# Changing a nanobody against a Nitrospina J domain-containing protein

The target is a J domain-containing protein from Nitrospina, possibly just one domain of it. Its site is mostly helical, with some loop residues, and mixes hydrophobic and charged side chains.

Target sequence: MFDKLFDWMKKNEPSKEAPPETAELTPEAKQALIKNWYATLGVPEGSDLGTCRRAWKQLLAKYHKDLISEDDDAQQEASRMTQRINEAYRGLQDELF

Starting nanobody: EVQLQESGGGLVQAGGSLRLSCAASGSISSYRIAGWYRQAPGKQREVVAVITSGGITNYVDSVKGRFTISRDNAKNTVYLQMNSLKPEDTAVYYCNVRAGLSGADQEWGKGTLVTVSS

Structure prediction before any mutation:
Amino acid sequence: MFDKLFDWMKKNEPSKEAPPETAELTPEAKQALIKNWYATLGVPEGSDLGTCRRAWKQLLAKYHKDLISEDDDAQQEASRMTQRINEAYRGLQDELF
Amino acid sequence: EVQLQESGGGLVQAGGSLRLSCAASGSISSYRIAGWYRQAPGKQREVVAVITSGGITNYVDSVKGRFTISRDNAKNTVYLQMNSLKPEDTAVYYCNVRAGLSGADQEWGKGTLVTVSS
């Protein structure tokens, strides 16, 4: 067992060779990311772009006051959430619409 | 453009842990998706874990609960914490960044070998 594996490892040591031949995101991984984008905006999967945009703007307004907070934990959380909702909206817009 | 360099691979016994790092030569914040892929002997390369710039993650079922992907955009680094390693995890692990869900505008690392002995 180790002899065959060890031989494979020698042939496949990290190298300067070209990228692996078939490395794509699976349909399952793509769909999971898309579902997470909808869930991040708090809208049903498959919602139209207008619905997504309205949810996005509501979430931005929700976190606005925490972004300017003197509480470091609240500010960091709001910054993280703002980045996440922006990515969700831009991801849906760019990839599906 | 951006060049990726993996580190942290090696030989470990089953049940052990390794932490892989992927250092980028420049900013990776414009790449919406970063990920780790692996290719085992005689098998097609598979996605292991991905993370978006906003922190959304996805894992292949076989590693859920054992592996954790993270990214530090300020350090231009992507990590894979691998716990409870199994012989089936033996593979060359590749770092990847990509602009979107398609394969366009992606960059690959050169790979790092992880060997898990029983």

Numbering is sequential along each chain, rather than by an antibody scheme. All structures and outcomes here are computed predictions, not measurements. Each mutant is built on and compared with the incumbent, the best design so far.

## I56S+L101V

Problem: In the binder, CDR2's I56 touches target N36, W37 and R84, while CDR3's L101 touches target K30, I34, W37 and E95. What happens when both shrink?

Solution: The mutant is expected to be a weaker binder, and the starting design stays. No reliable pose emerges. Lost hydrophobic packing is a plausible cause, at either position or both.

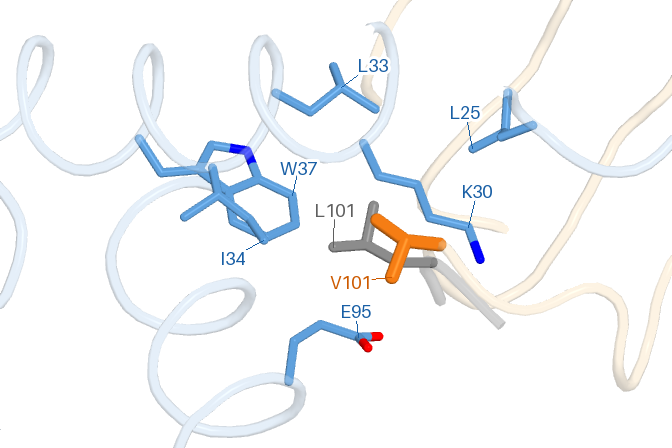
L101V near target I34, W37 and E95, with the old side chain gray, the new one orange and target residues blue. Throughout, dashed lines are the polar contacts of just the one model drawn; the text goes by what most predictions agree on, which may be fewer bonds.

## L101A

Problem: Can alanine alone replace the leucine lying against target I34 and W37?

Solution: A weaker binder is expected, so leucine stays. The pose is uncertain, but a methyl group probably cannot span this patch.

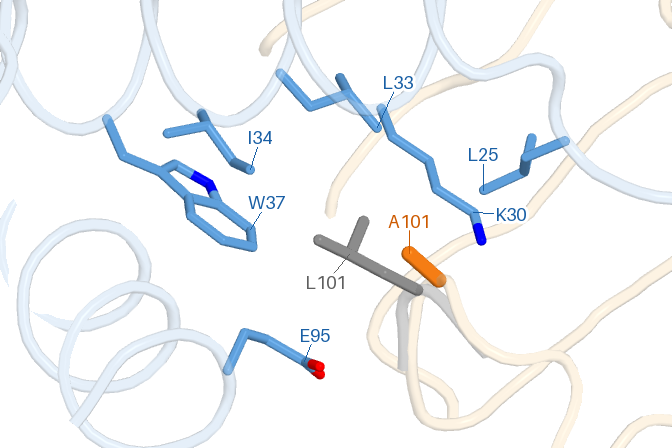
L101A laid onto the incumbent's pose, near target I34 and W37.

## L101K

Problem: Binder L101 also touches target K30 and E95. How does a long, positive lysine fare there?

Solution: This mutant is expected to bind more weakly and is dropped. It has no dependable pose. Any attraction to target E95 may be outweighed by placing charge beside hydrophobic residues and K30.

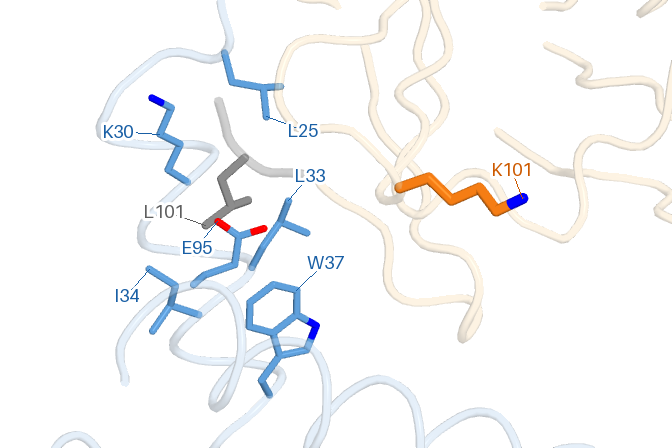
L101K laid onto the incumbent's pose, near target K30, W37 and E95.

## I56Y

Problem: Binder I56 rests on target N36, W37 and R84. What does tyrosine do in its place?

Solution: It gives an expected stronger binder, the new incumbent. Y56 lies against target A32, L33 and N36, where its flat ring may cover the helix better. Binder R32 gains target G91, while binder V50 loses target L33.

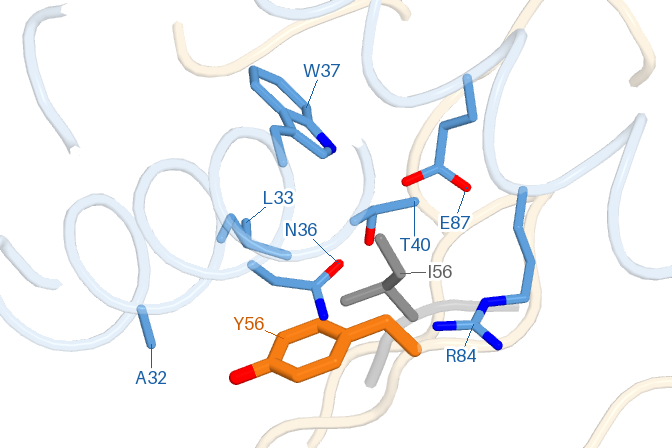
I56Y near target A32, L33 and N36.

## R32W

Problem: CDR1's R32 touches target W37 and G91 and forms salt bridges with D94 and E95. Can tryptophan substitute?

Solution: A far weaker binder is expected, and arginine stays. The mutant cannot be placed reliably, probably because a neutral ring cannot pair with the two acids.

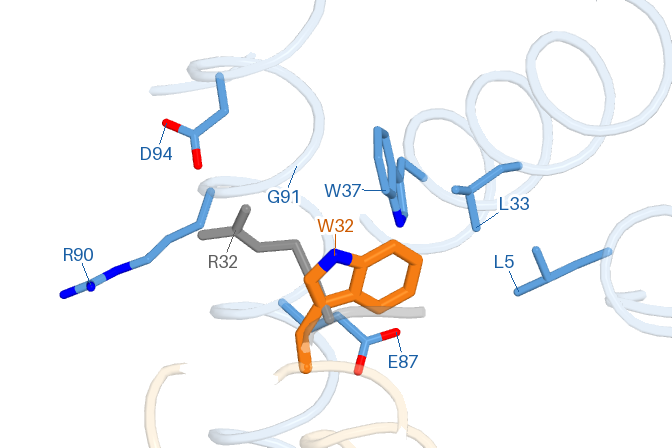
R32W near target W37, G91 and D94.

## I33L

Problem: CDR1's I33 only grazes target L25 and L33. Does switching to its isomer, leucine, matter?

Solution: The mutant is expected to be a stronger binder and becomes the incumbent. Binder L33 now packs against target L33, suggesting that moving the branch outward improves the fit.

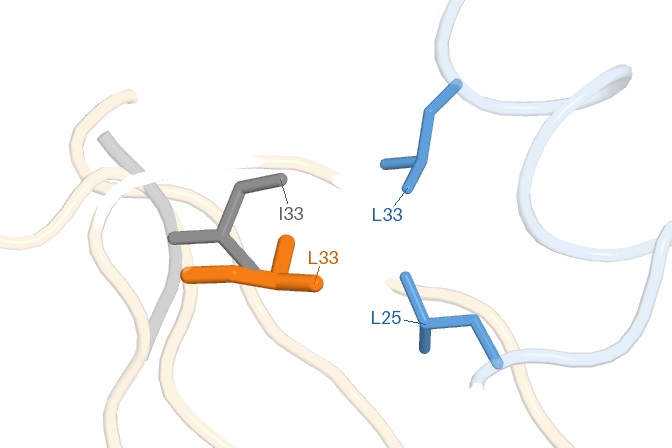
I33L near target L25 and L33.

## L33M+S53Y

Problem: Binder L33 touches target L33. CDR2's S53 hydrogen-bonds to target E87 and makes backbone hydrogen bonds with Q83 and E87. What do methionine and tyrosine bring?

Solution: Expected binding is far weaker, so neither is kept. No trustworthy pose results. Tyrosine may disrupt the hydrogen bonds, though methionine could also contribute.

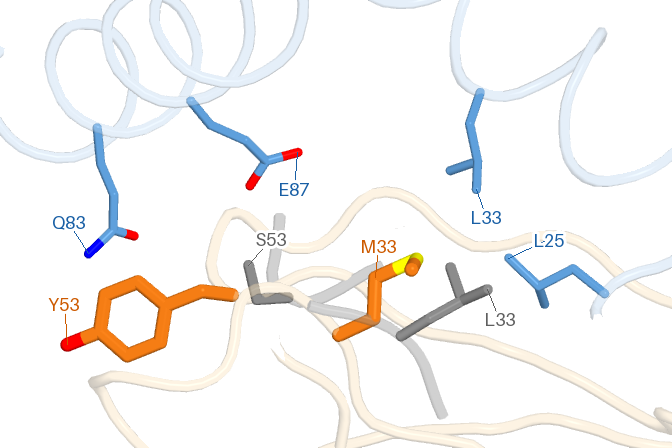
L33M+S53Y near target L25, L33, Q83 and E87.

## Y56F+L101F

Problem: Binder Y56 covers target A32, L33 and N36. Binder L101 touches target I34, W37 and E95, with a backbone hydrogen bond to E95. What if both become phenylalanine?

Solution: Expected binding is about the same, and the incumbent stays. F56 keeps tyrosine's partners, F101 adds target L25, K30 and L33, and binder T52 gains target L33. Both rings seem tolerated, unless opposing effects cancel. The extra contacts bring no evident gain.

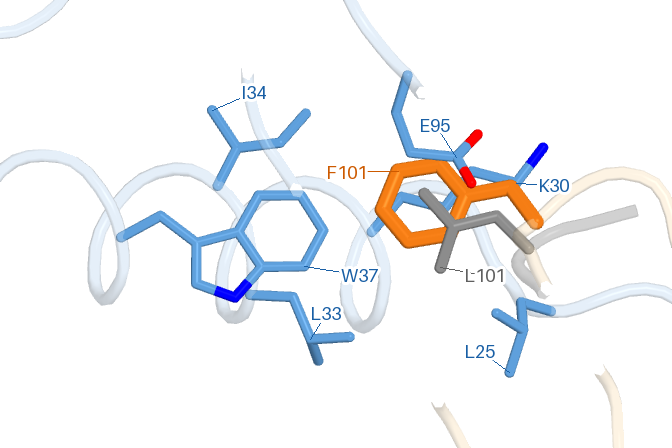
L101F near target L25, K30, I34 and W37.

## L33N

Problem: Binder L33 sits against target L33. Can the similarly sized asparagine take over?

Solution: The mutant is expected to be a far weaker binder and is discarded. Its pose is unresolved. A polar amide likely pays to shed water beside leucines that offer no side-chain hydrogen bonds.

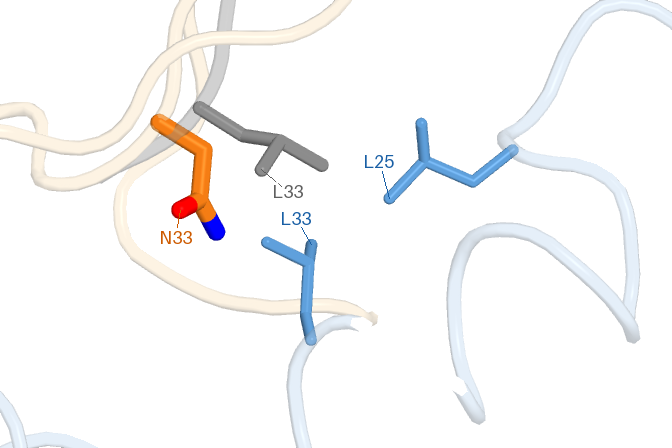
L33N near target L25 and L33.

## T52R

Problem: CDR2's T52 touches and hydrogen-bonds to target E87. How does arginine fare beside this acid?

Solution: A far weaker binder is expected, so threonine stays. No convincing pose appears. Despite its complementary charge, arginine may be too long for such close quarters.

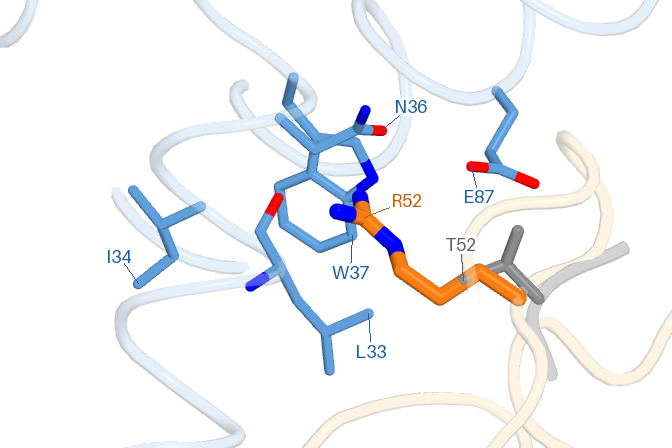
T52R laid onto the incumbent's pose, near target W37 and E87.

## S53R+L101W

Problem: Binder S53 hydrogen-bonds with target Q83 and E87, and binder L101 meets target I34, W37 and E95. What if both grow?

Solution: The pair is expected to bind far more weakly and is dropped. The pose is uncertain. Crowding at either position could be responsible, and this mutant cannot separate them.

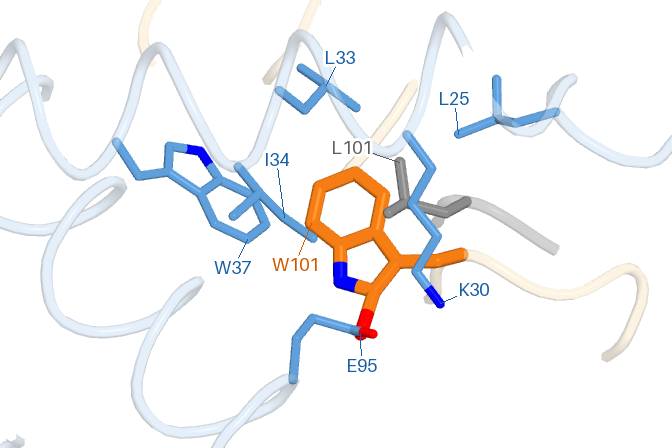
L101W near target I34, W37 and E95.

## N58Y

Problem: CDR2's N58 just brushes target A29 and A32. What does tyrosine do here?

Solution: A stronger binder is expected, and the change carries forward. Y58 lies on target E28, A29 and A32, where the small alanines probably let a ring approach the helix closely. Binder Y56 gives up target A32, and binder L101 gains target L33.

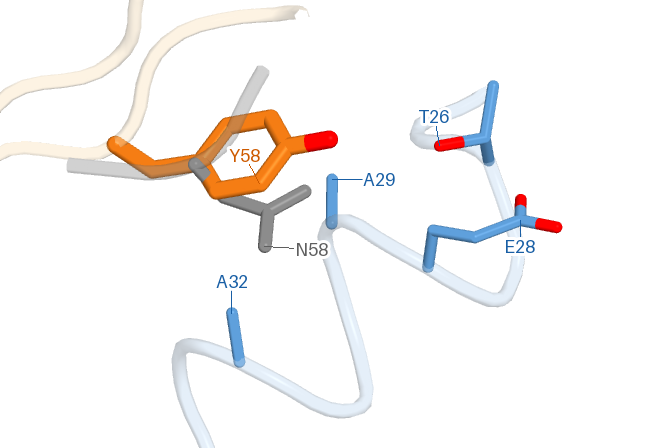
N58Y near target E28, A29 and A32.

## G54S+G100S

Problem: CDR2's G54 makes a backbone hydrogen bond with target E87, while CDR3's G100 skims target E95. What if both become serine?

Solution: The mutant is expected to be a stronger binder, and both changes join the incumbent. S54 keeps the backbone bond, adds another hydrogen bond to target E87 and touches Q83 and R84. S100 remains peripheral. Among other shifts, binder L101 trades target L33 for L25. The contacts point toward S54, but either serine could help by stiffening its loop.

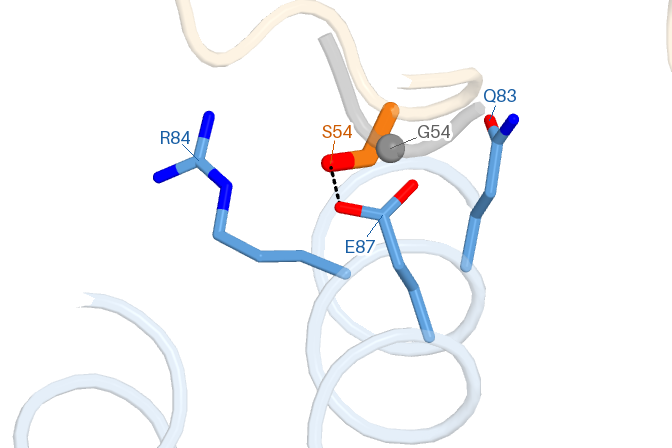
G54S near target Q83, R84 and E87.

## S102I

Problem: CDR3's S102 hardly reaches target E95. Does a hydrophobic isoleucine make a difference?

Solution: Expected binding is essentially unchanged, so serine stays. I102 touches target K30, and binder R98 gains a salt bridge with target E24 and contact with L25. These additions do not explain the flat result.

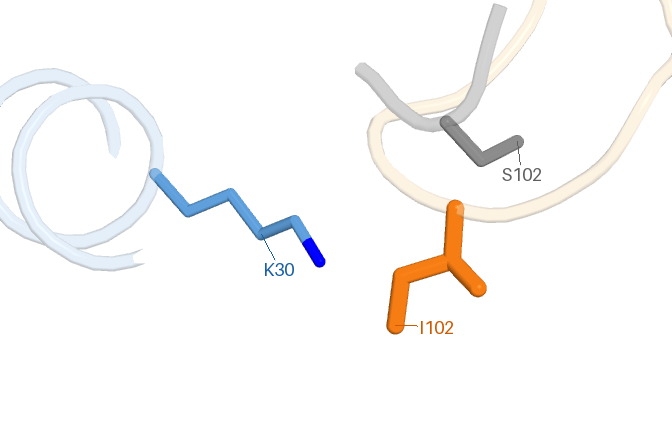
S102I near target K30.

## T52R with S54 and Y58 present

Problem: Binder T52 still touches and hydrogen-bonds to target E87, but CDR2 has changed around it. How does arginine fare now?

Solution: Again a far weaker binder is expected, and threonine remains. With no reliable pose in either setting, lack of room is still a reasonable inference.

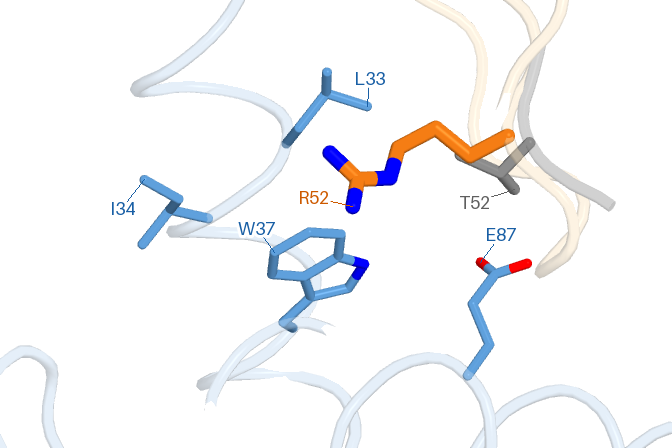
T52R laid onto the incumbent's pose, near target L33, W37 and E87.

## L33G

Problem: Binder L33 now touches both target L25 and L33. What follows from removing its side chain?

Solution: The mutant is expected to be a far weaker binder and is set aside. G33 makes no consistent contact, and the pose shifts: binder T52 stops packing against target E87, and binder S53 loses its bond to target Q83, although other contacts form. Leucine may therefore help position CDR2.

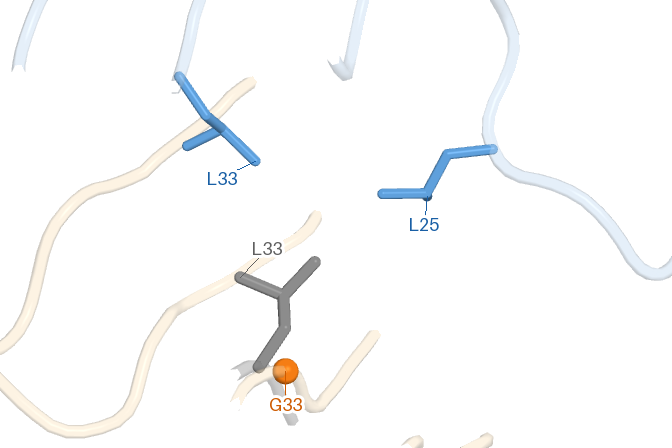
L33G near target L25 and L33.

## R32Y

Problem: Binder R32 lies against target W37 and E95 and forms salt bridges with D94 and E95. Can tyrosine fill this role?

Solution: Expected binding is far weaker, and the incumbent stands. Y32 touches target W37 and E87, but the salt bridges vanish, and binder L101 loses target L25 and K30. As with tryptophan, the missing charge is the likely cause.

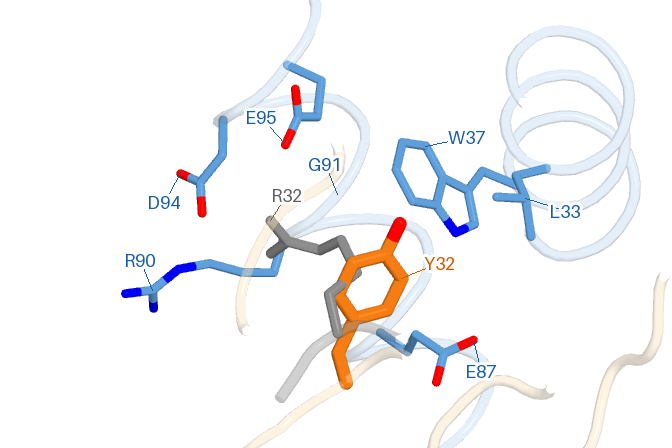
R32Y near target W37, E87, D94 and E95.

## What this target wants

The best design carries I33L+G54S+Y at neither random nor distant places: its full set of changes is I33L+G54S+I56Y+N58Y+G100S, all in the CDRs. It is expected to be a far stronger binder than the start, with a confidently predicted interface.

Final nanobody: EVQLQESGGGLVQAGGSLRLSCAASGSISSYRLAGWYRQAPGKQREVVAVITSSGYTYYVDSVKGRFTISRDNAKNTVYLQMNSLKPEDTAVYYCNVRASLSGADQEWGKGTLVTVSS

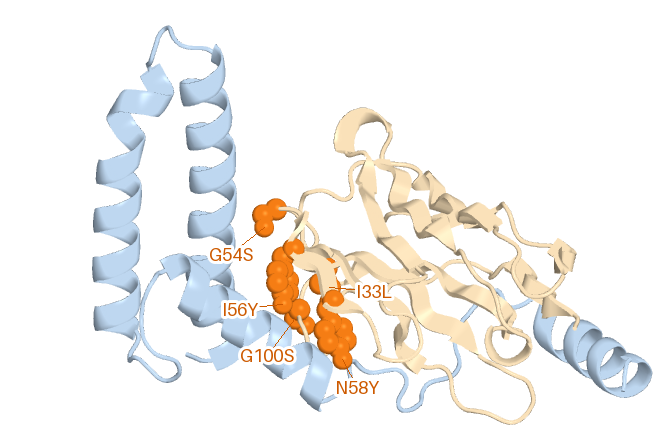
The final complex, with the target pale blue, the binder pale orange and changed side chains as orange spheres.

The predictions favor arginine at binder position 32, paired with target D94 and E95, and leucine at 33, against target L25 and L33. They favor small hydroxyl-bearing residues at binder 52 to 54, around target E87, and aromatic rings at 56 and 58, along the target helix from E28 to N36. Binder position 101 suits a sizeable hydrophobic side chain over target I34 and W37: leucine, or perhaps phenylalanine.

In the binder, they disfavor aromatics at 32, asparagine or glycine at 33, arginine at 52, and alanine or lysine at 101. Bulky residues at 53 also look risky, although they appear only alongside other changes.